# A minibinder against a Bordetella AIG2-like protein

The surface this binder covers is built around two helical stretches of the target, rich in alanine and other nonpolar residues, with arginines and more polar loops around the margin. The target is a gamma-glutamylcyclotransferase AIG2-like domain-containing protein from Bordetella, and the minibinder has 68 residues.

Target sequence: MDTYVFVYGTLRRGEINDLAAAAARAGLPAPEYAGAAQLRGRLYDFGDWPGLLPDPDGLPVTGDVYRIDPALLPMMDAIEEYDPAGGSCFVRRRLRLAVAGRELDCYYYPIDPAHIGDAIRTEATDWITHRKSRQG

Starting binder: GINFVEQYDAMSKEEKLAHLEKGGLVMFAELTPESKAEGEQMLKDFANVSPEDKYDYMLKFIAFVANN

This is the structural model for those sequences.
């Protein structure tokens, strides 16, 4: 079975935690791009990173889907600071997404709603566009 | 966080294996009991894997867990 991840923020190409760059520095296989996807939800701005809260009544938030070696998941957990015992801001979940005309079962890292804190709810549908426009 | 990739680069071979093992065990713990039986045998066998093969063994284990 192939392993897929949906990335909507800092793990995207050209962002601070670019997944391909992270994999290469760690000596792990390069992620293979599978296509763009959208997930309905609310995109929160934490300053240096976003948090996505899935919401079927929300806006279509854009992200990218990669096929990965599953060994990358422990590294993604560490980057996202996921704590399976609870209390972490981000959590690892699964969802099904339409990607290039196919339904794929993907991992992703939504925000835990209990940990939104002072983050700014945005009307943005793309973190990269939002970050660039916000910073001028 | 933002610096984890840099922290990973600085890890010893033993620390990298421990990181991979911790992640694999987290993923395994999230499986249903019905899915765990084969994984439990893989973890039991891990104790007998030679030191130079432990990393590759954990990669196989994580691949198993990701597919169940």
């Amino acid at each position: 079975m192939d392993t897929y991840v949906f990335v909507y923020g800092t793990l995207r190409r050209g962002e601070i935690n670019d997944l391909a760059a992270a994999a290469a520095r760690a000596g792990l296989p390069a992620p293979e791009y599978a296509g763009a996807a959208q997930l309905r939800g609310r995109l929160y701005d934490f300053g240096d990173w976003p948090g996505l809260l899935p919401d079927p009544d929300g806006l279509p938030v854009t992200g990218d889907v990669y096929r990965i070696d599953p060994a990358l998941l422990p590294m993604m957990d560490a980057i996202e600071e996921y704590d399976p015992a609870g209390g972490s801001c981000f959590v690892r979940r699964r969802l099904r997404l339409a990607v290039a005309g196919r339904e794929l079962d993907c991992y992703y890292y939504p925000i835990d709603p209990a940990h939104i804190g002072d983050a700014i709810r945005t009307e943005a549908t793309d973190w990269i566009t939002h970050r660039k426009s916000r910073q001028g | 966080g933002i610096n984890f990739v840099e922290q990973y680069d600085a890890m010893s071979k033993e620390e990298k294996l421990a990181h991979l093992e911790k992640g694999g065990l987290v993923m395994f713990a999230e499986l249903t009991p019905e899915s765990k039986a084969e994984g439990e045998q893989m973890l039991k066998d891990f104790a007998n894997v030679s030191p130079e093969d432990k990393y590759d063994y954990m990669l196989k284990f994580i691949a198993f867990v990701a597919n169940n």

None of these binders has been made or assayed; all structures and binding effects are predictions.

At the start, the binder's first helix lays Phe4, Val5 and Tyr8 across target residues 22–26 and 75–79. Its second helix runs past target Pro74 toward Tyr82, Pro84 and Arg92, while its fourth covers target Pro70. Each trial modifies the working design, the best so far, and is judged against it.

## The first helix and its neighbors

Trial 1 puts leucine in place of binder Val5, and the result is predicted to bind far more tightly. Leucine rests against target Ala22 and Arg25, just as valine does, but its extra carbon may fill the space better. Elsewhere, binder His19 meets target Met75, binder Leu59 meets target Leu28, and binder Asn67 hydrogen-bonds to the backbone of target Met1. Leu5 enters the working design.

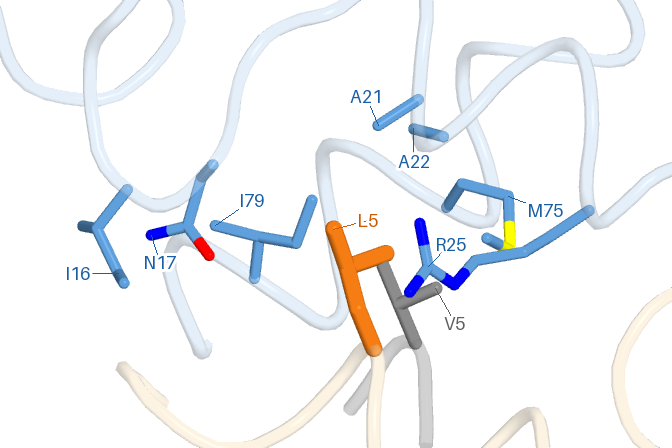
Leucine (orange) in place of binder Val5 (gray), with target residues including Ala22 and Arg25 in blue. Dashes in these pictures mark polar contacts in a single prediction; only those that persist from model to model count as bonds in the text.

In trial 2, glutamine in place of binder Leu5 is computed to be strongly unfavorable. The amide hydrogen-bonds to target Asn17 and Arg25, but the Ala22 contact goes, as do contacts that other binder residues make with target Ala26, Pro74 and Met75. The new hydrogen bonds apparently cannot repay the lost nonpolar packing.

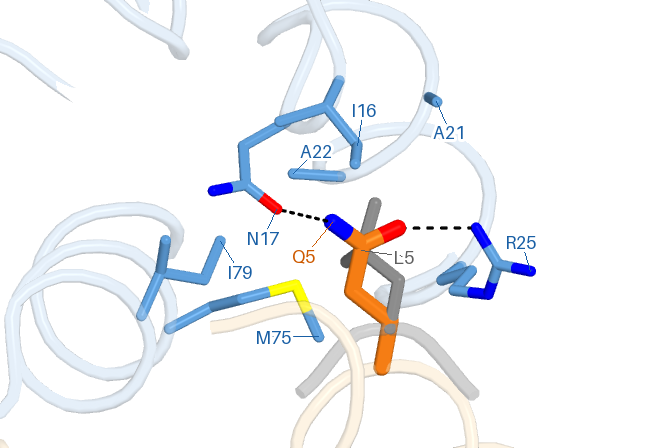
Glutamine in place of binder Leu5, near target Asn17, Ala22 and Arg25.

Threonine in place of binder Leu5, trial 3, ranks far worse. This variant cannot be placed reliably on the target, so its contacts are unknown. A short, hydroxyl-bearing side chain is plausibly a poor substitute for leucine against target Ala22 and Arg25.

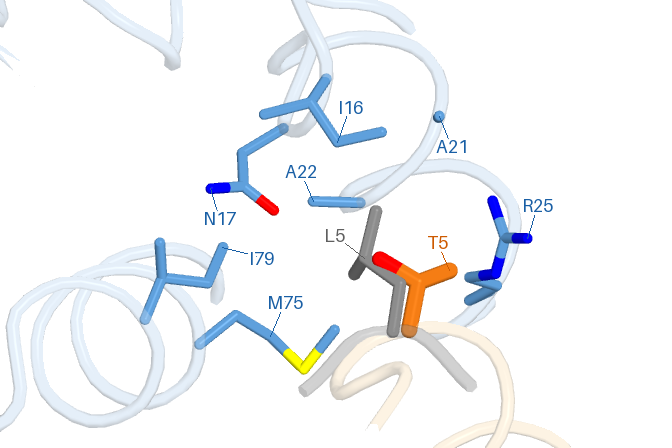
Threonine in place of binder Leu5, superimposed on the earlier design's pose beside target Ala22 and Arg25.

Trial 4 combines valine in place of binder Ile2, phenylalanine in place of Tyr8 and alanine in place of Val26, and is predicted to be very damaging. Val2, in the opening loop, gives up isoleucine's hold on target Ile16 and Asp48, and the new alanine, in the second helix, only grazes target Pro84. Phe8 keeps tyrosine's partners, target Arg25, Ala26 and Met75. Binder Gly1 also loses its backbone hydrogen bond to target Ile79. The shortened aliphatic side chains are reasonable suspects, though no swap is isolated.

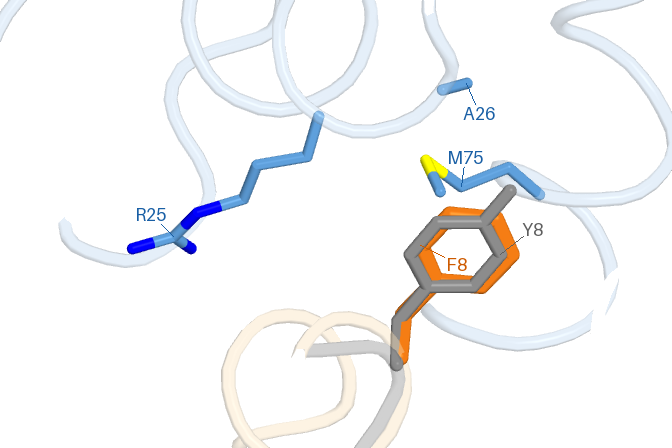
Phenylalanine in place of binder Tyr8, with target Arg25, Ala26 and Met75.

## Along the target helix from Pro70 to Ile79

With lysine in place of binder Leu59, trial 5 ranks better. This fourth-helix position trades target Leu28 for Ala71. Lysine can pack with its methylenes while leaving its charge in water, which may suit an interface rim. Binder contacts with target Met1, Pro74 and Met75 drop away elsewhere, however, so the contacts do not readily explain the gain. Lys59 is carried forward.

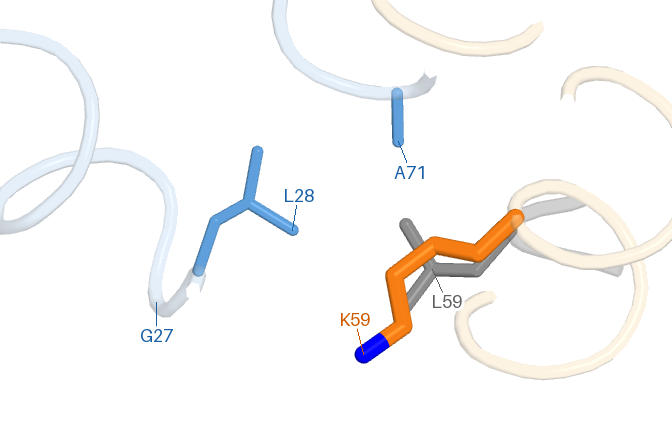
Lysine in place of binder Leu59, with target Gly27, Leu28 and Ala71.

Trial 6, tryptophan in place of binder Phe4, is predicted to bind more weakly. Phenylalanine sits on a hydrophobic patch of target Met75, Ala78 and Ile79. The larger indole keeps the latter two but misses Met75, suggesting a poorer fit.

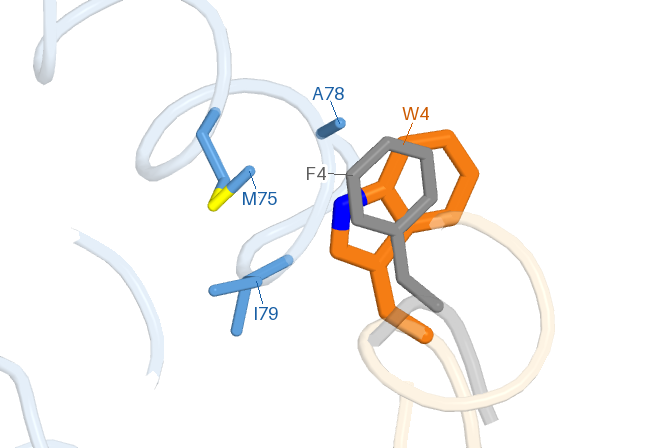
Tryptophan in place of binder Phe4, with target Met75, Ala78 and Ile79.

Leucine in place of the same Phe4, in trial 7, is predicted to be strongly deleterious. It too holds target Ala78 and Ile79 while losing Met75. Binder Lys59 picks up target Leu28, but the backbone bond from binder Gly1 to target Ile79 breaks. With both a larger and a smaller hydrophobe falling short, the patch seems to select for phenylalanine's shape.

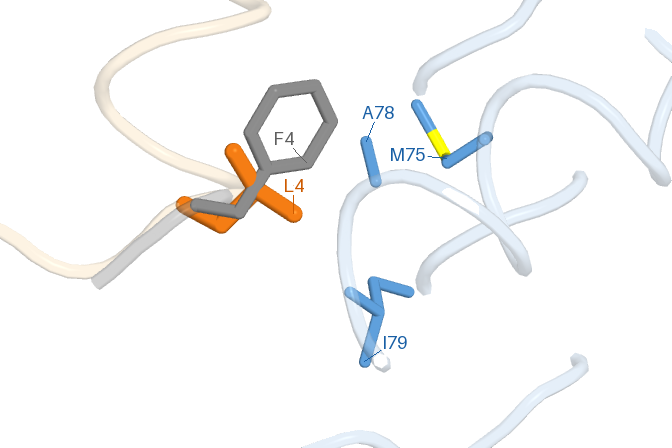
Leucine in place of binder Phe4, beside target Met75, Ala78 and Ile79.

## The binder's second helix

Trial 8 places aspartate where the binder has Leu20 and ranks far worse. Leucine only brushes target Ala71 and Pro74, and the variant has no dependable docked arrangement to inspect. A carboxylate could be costly beside this nonpolar surface, or could unsettle the binder's own fold.

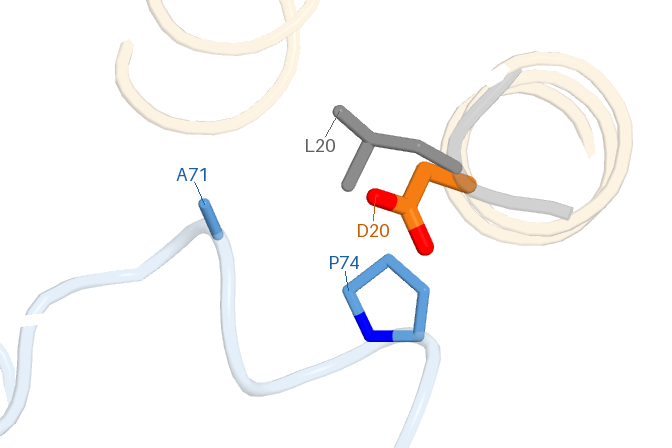
Aspartate in place of binder Leu20, with target Ala71 and Pro74.

Histidine in place of binder Glu30 is computed to be highly unfavorable in trial 9. Glutamate hydrogen-bonds to target Tyr82 and forms a salt bridge with Arg92, whereas histidine does neither and merely skims Pro84. Being mostly neutral, it is presumably a poor partner for the arginine, and a new contact between binder Lys59 and target Leu28 does not compensate.

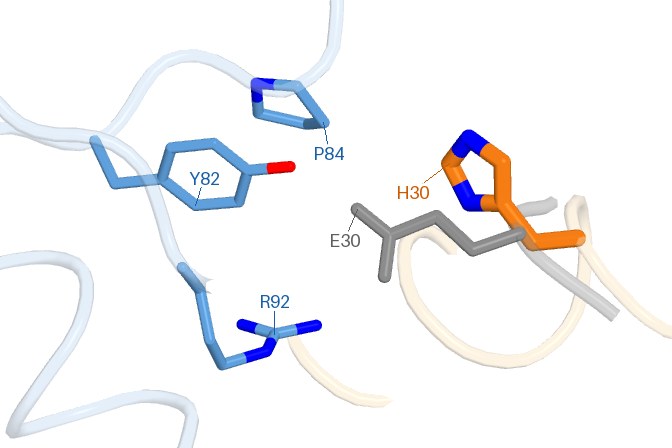
Histidine in place of binder Glu30, with target Tyr82, Pro84 and Arg92.

In trial 10, arginine in place of binder His19 gives a design predicted to bind far more weakly. Histidine lies at the fringe of target Pro74, Met75 and Ala78, and arginine is similarly peripheral. Packing actually increases elsewhere, at target Ala21 and Pro74, so the contacts leave this result unexplained.

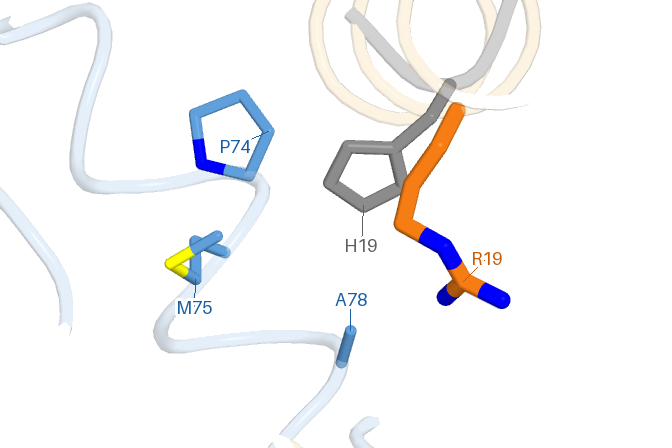
Arginine in place of binder His19, with target Pro74, Met75 and Ala78.

Valine in place of binder Gly24, trial 11, is predicted to be severely damaging. Glycine just reaches target Pro74, while valine finds no lasting partner. Binder Leu5 and Val26 gain contacts, but binder Tyr8 leaves target Ala26 and binder Ala66 leaves target Pro70. Such scattered changes suggest that the added bulk shifts the helices.

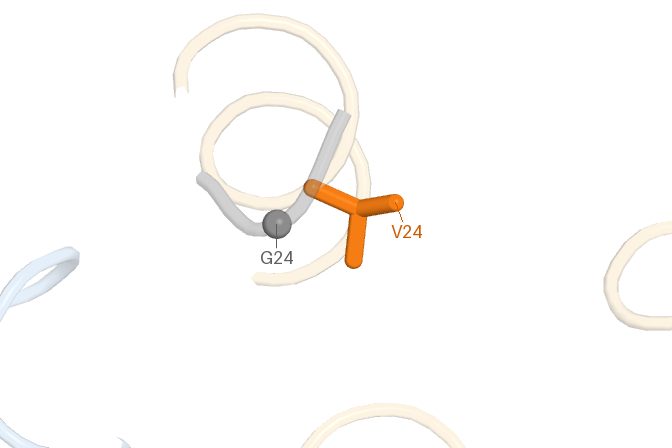
Valine in place of binder Gly24, with no target residue near enough to draw.

## Around the target's Asn17 and Pro84 loops

Trial 12 tries histidine in place of binder Leu5 and ranks worse. The ring stays against target Arg25 and reaches Ile79 but, like glutamine, loses Ala22. That small nonpolar spot appears to prefer an aliphatic partner.

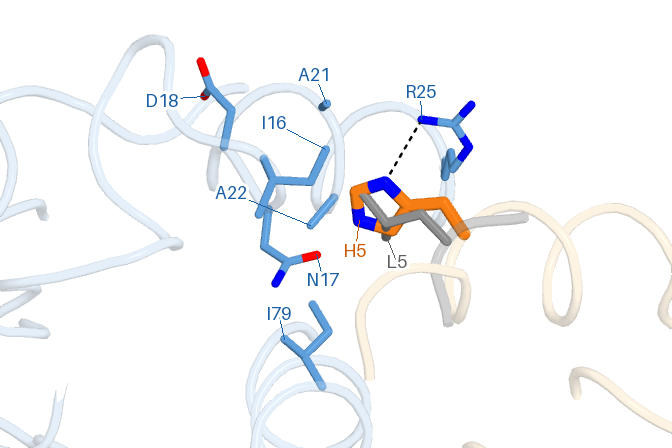
Histidine in place of binder Leu5, near target Ala22, Arg25 and Ile79.

Serine in place of binder Gly1, serine in place of Val26 and valine in place of Ile62 are together computed to be unfavorable in trial 13. Ser1 keeps the backbone bond to target Ile79 and leans on Glu81 instead of hydrogen-bonding to it. Ser26 scarcely reaches target Pro84, and Val62, in the fourth helix, retains target Ala71 and Pro74 but loses Pro70. Thinner cover over Pro70 and Pro84 may be the cost, although the swaps cannot be separated.

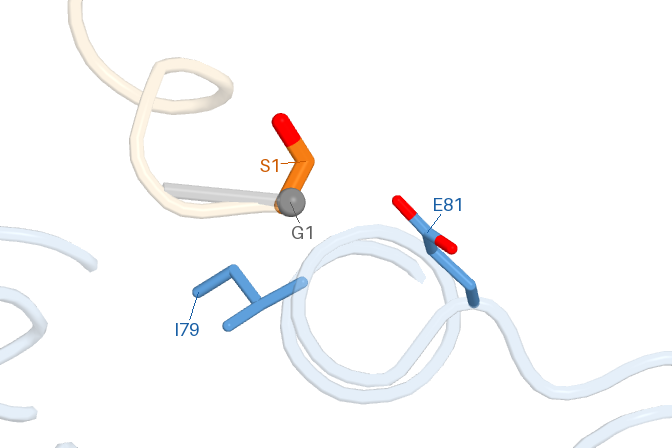
Serine in place of binder Gly1, with target Ile79 and Glu81.

Trial 14 brings lysine in place of binder His19, threonine in place of Val26 and valine in place of Glu30, and ranks far worse. Lys19 remains marginal near target Pro74, and Thr26 preserves the contact with target Pro84. Val30 forfeits the bonds to target Tyr82 and Arg92. That echoes trial 9 and is a likely contributor, without clearing the other swaps.

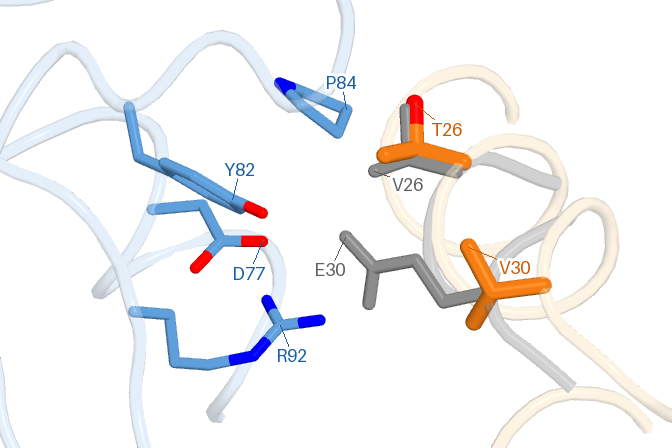
Threonine and valine in place of binder Val26 and Glu30, respectively, near target Tyr82, Pro84 and Arg92.

For trial 15, serine in place of binder Gly1, lysine in place of Gln7 and valine in place of His19 are jointly predicted to be beneficial. Ser1 keeps the bond to target Ile79 and rests against Glu81, while its backbone now bonds to Asn17 instead of Glu81. First-helix Lys7, like the glutamine before it, has no persistent target partner, and Val19 stays peripheral. Binder Leu5, Leu20 and Lys59 gain target Asn17, Pro74 and Leu28, respectively, as binder Tyr8 loses target Ala26. The binder may be seated better overall, but no single swap can take the credit. All three join the working design.

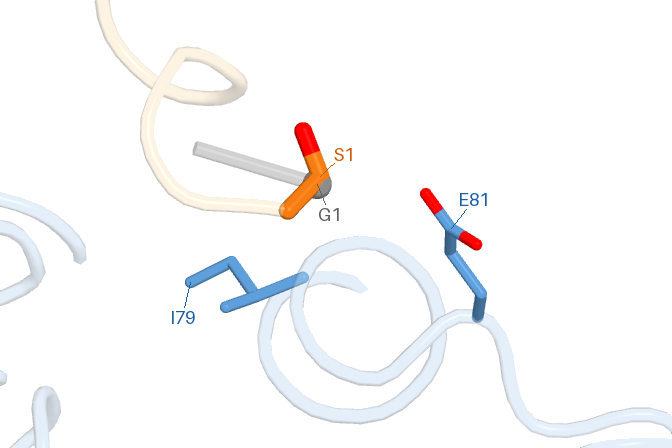
Serine in place of binder Gly1, beside target Ile79 and Glu81.

Trial 16 has aspartate in place of binder Leu5, tyrosine in place of Val26 and glutamine in place of Glu30, and is predicted to bind much more weakly. Asp5 forms a salt bridge with target Arg25 but abandons Asn17 and Ala22. Tyr26 keeps target Pro84 and adds a hydrogen bond to Tyr82. Binder Glu30 only grazes target Arg92 in this working design's model, and Gln30 makes no stable contact. As in trial 2, added polar bonds may not offset the loss of leucine, though the blame could be shared.

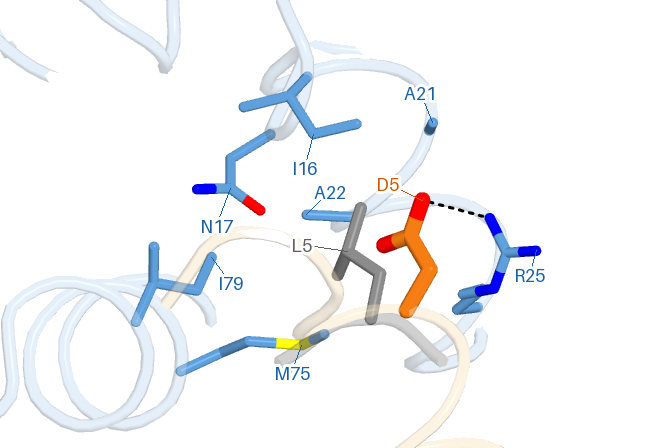
Aspartate in place of binder Leu5, near target Asn17, Ala22 and Arg25.

## The loop beyond the fourth helix

Glutamine in place of binder Asn68, trial 17, is predicted to be advantageous. Neither residue engages the target consistently. Binder Ile62 gains packing against target Pro74, but the contacts offer no direct explanation for the effect. The swap is kept.

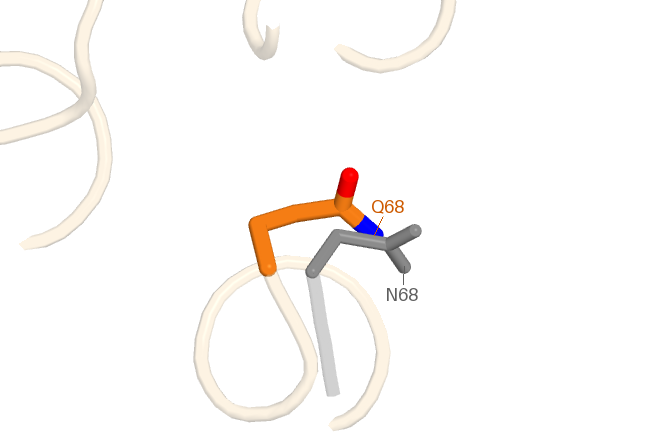
Glutamine in place of binder Asn68, with no target residue close enough to show.

## The interface as a whole

The best design ranks far better than the starting binder and has a confidently modelled interface. It carries Ser1, Leu5, Lys7, Val19, Lys59 and Gln68.

Final binder: SINFLEKYDAMSKEEKLAVLEKGGLVMFAELTPESKAEGEQMLKDFANVSPEDKYDYMKKFIAFVANQ

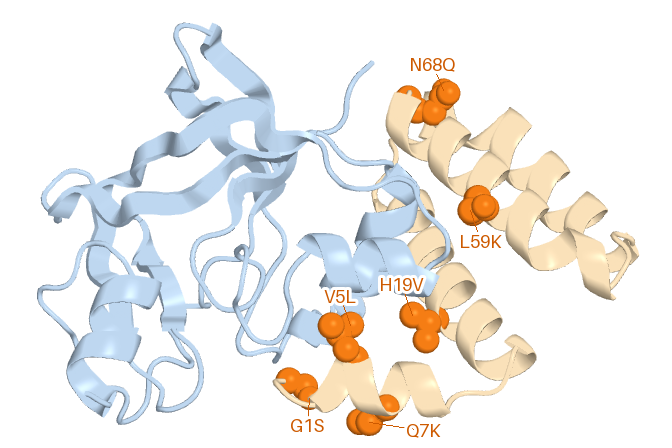
The final complex, with the target in pale blue, the binder in pale orange and side chains that differ from the start as orange spheres.

The predictions favor closely fitted nonpolar side chains on the binder's first helix: phenylalanine at position 4 over target Met75, Ala78 and Ile79, and leucine at 5 against target Ala22 and Arg25. Around them, the best model has binder Tyr8 on target Arg25 and Met75, binder Asp9 salt-bridged to that arginine, binder Ile2 on target Ile16, Asp48 and Trp49, and the backbone of binder Ser1 bonded to target Asn17 and Ile79.

On the second helix, they favor leucine at 20, glycine at 24 and glutamate at 30, the last facing target Tyr82 and Arg92. On the fourth, lysine is preferred to leucine at 59. Binder Val26 and Ile62 cover target prolines and look worth keeping, although the evidence comes only from combined swaps.

The predictions argue against polar residues at binder position 5, even ones that add hydrogen bonds, and against tryptophan or leucine at 4, arginine at 19, aspartate at 20, valine at 24 and removal of the carboxylate at 30.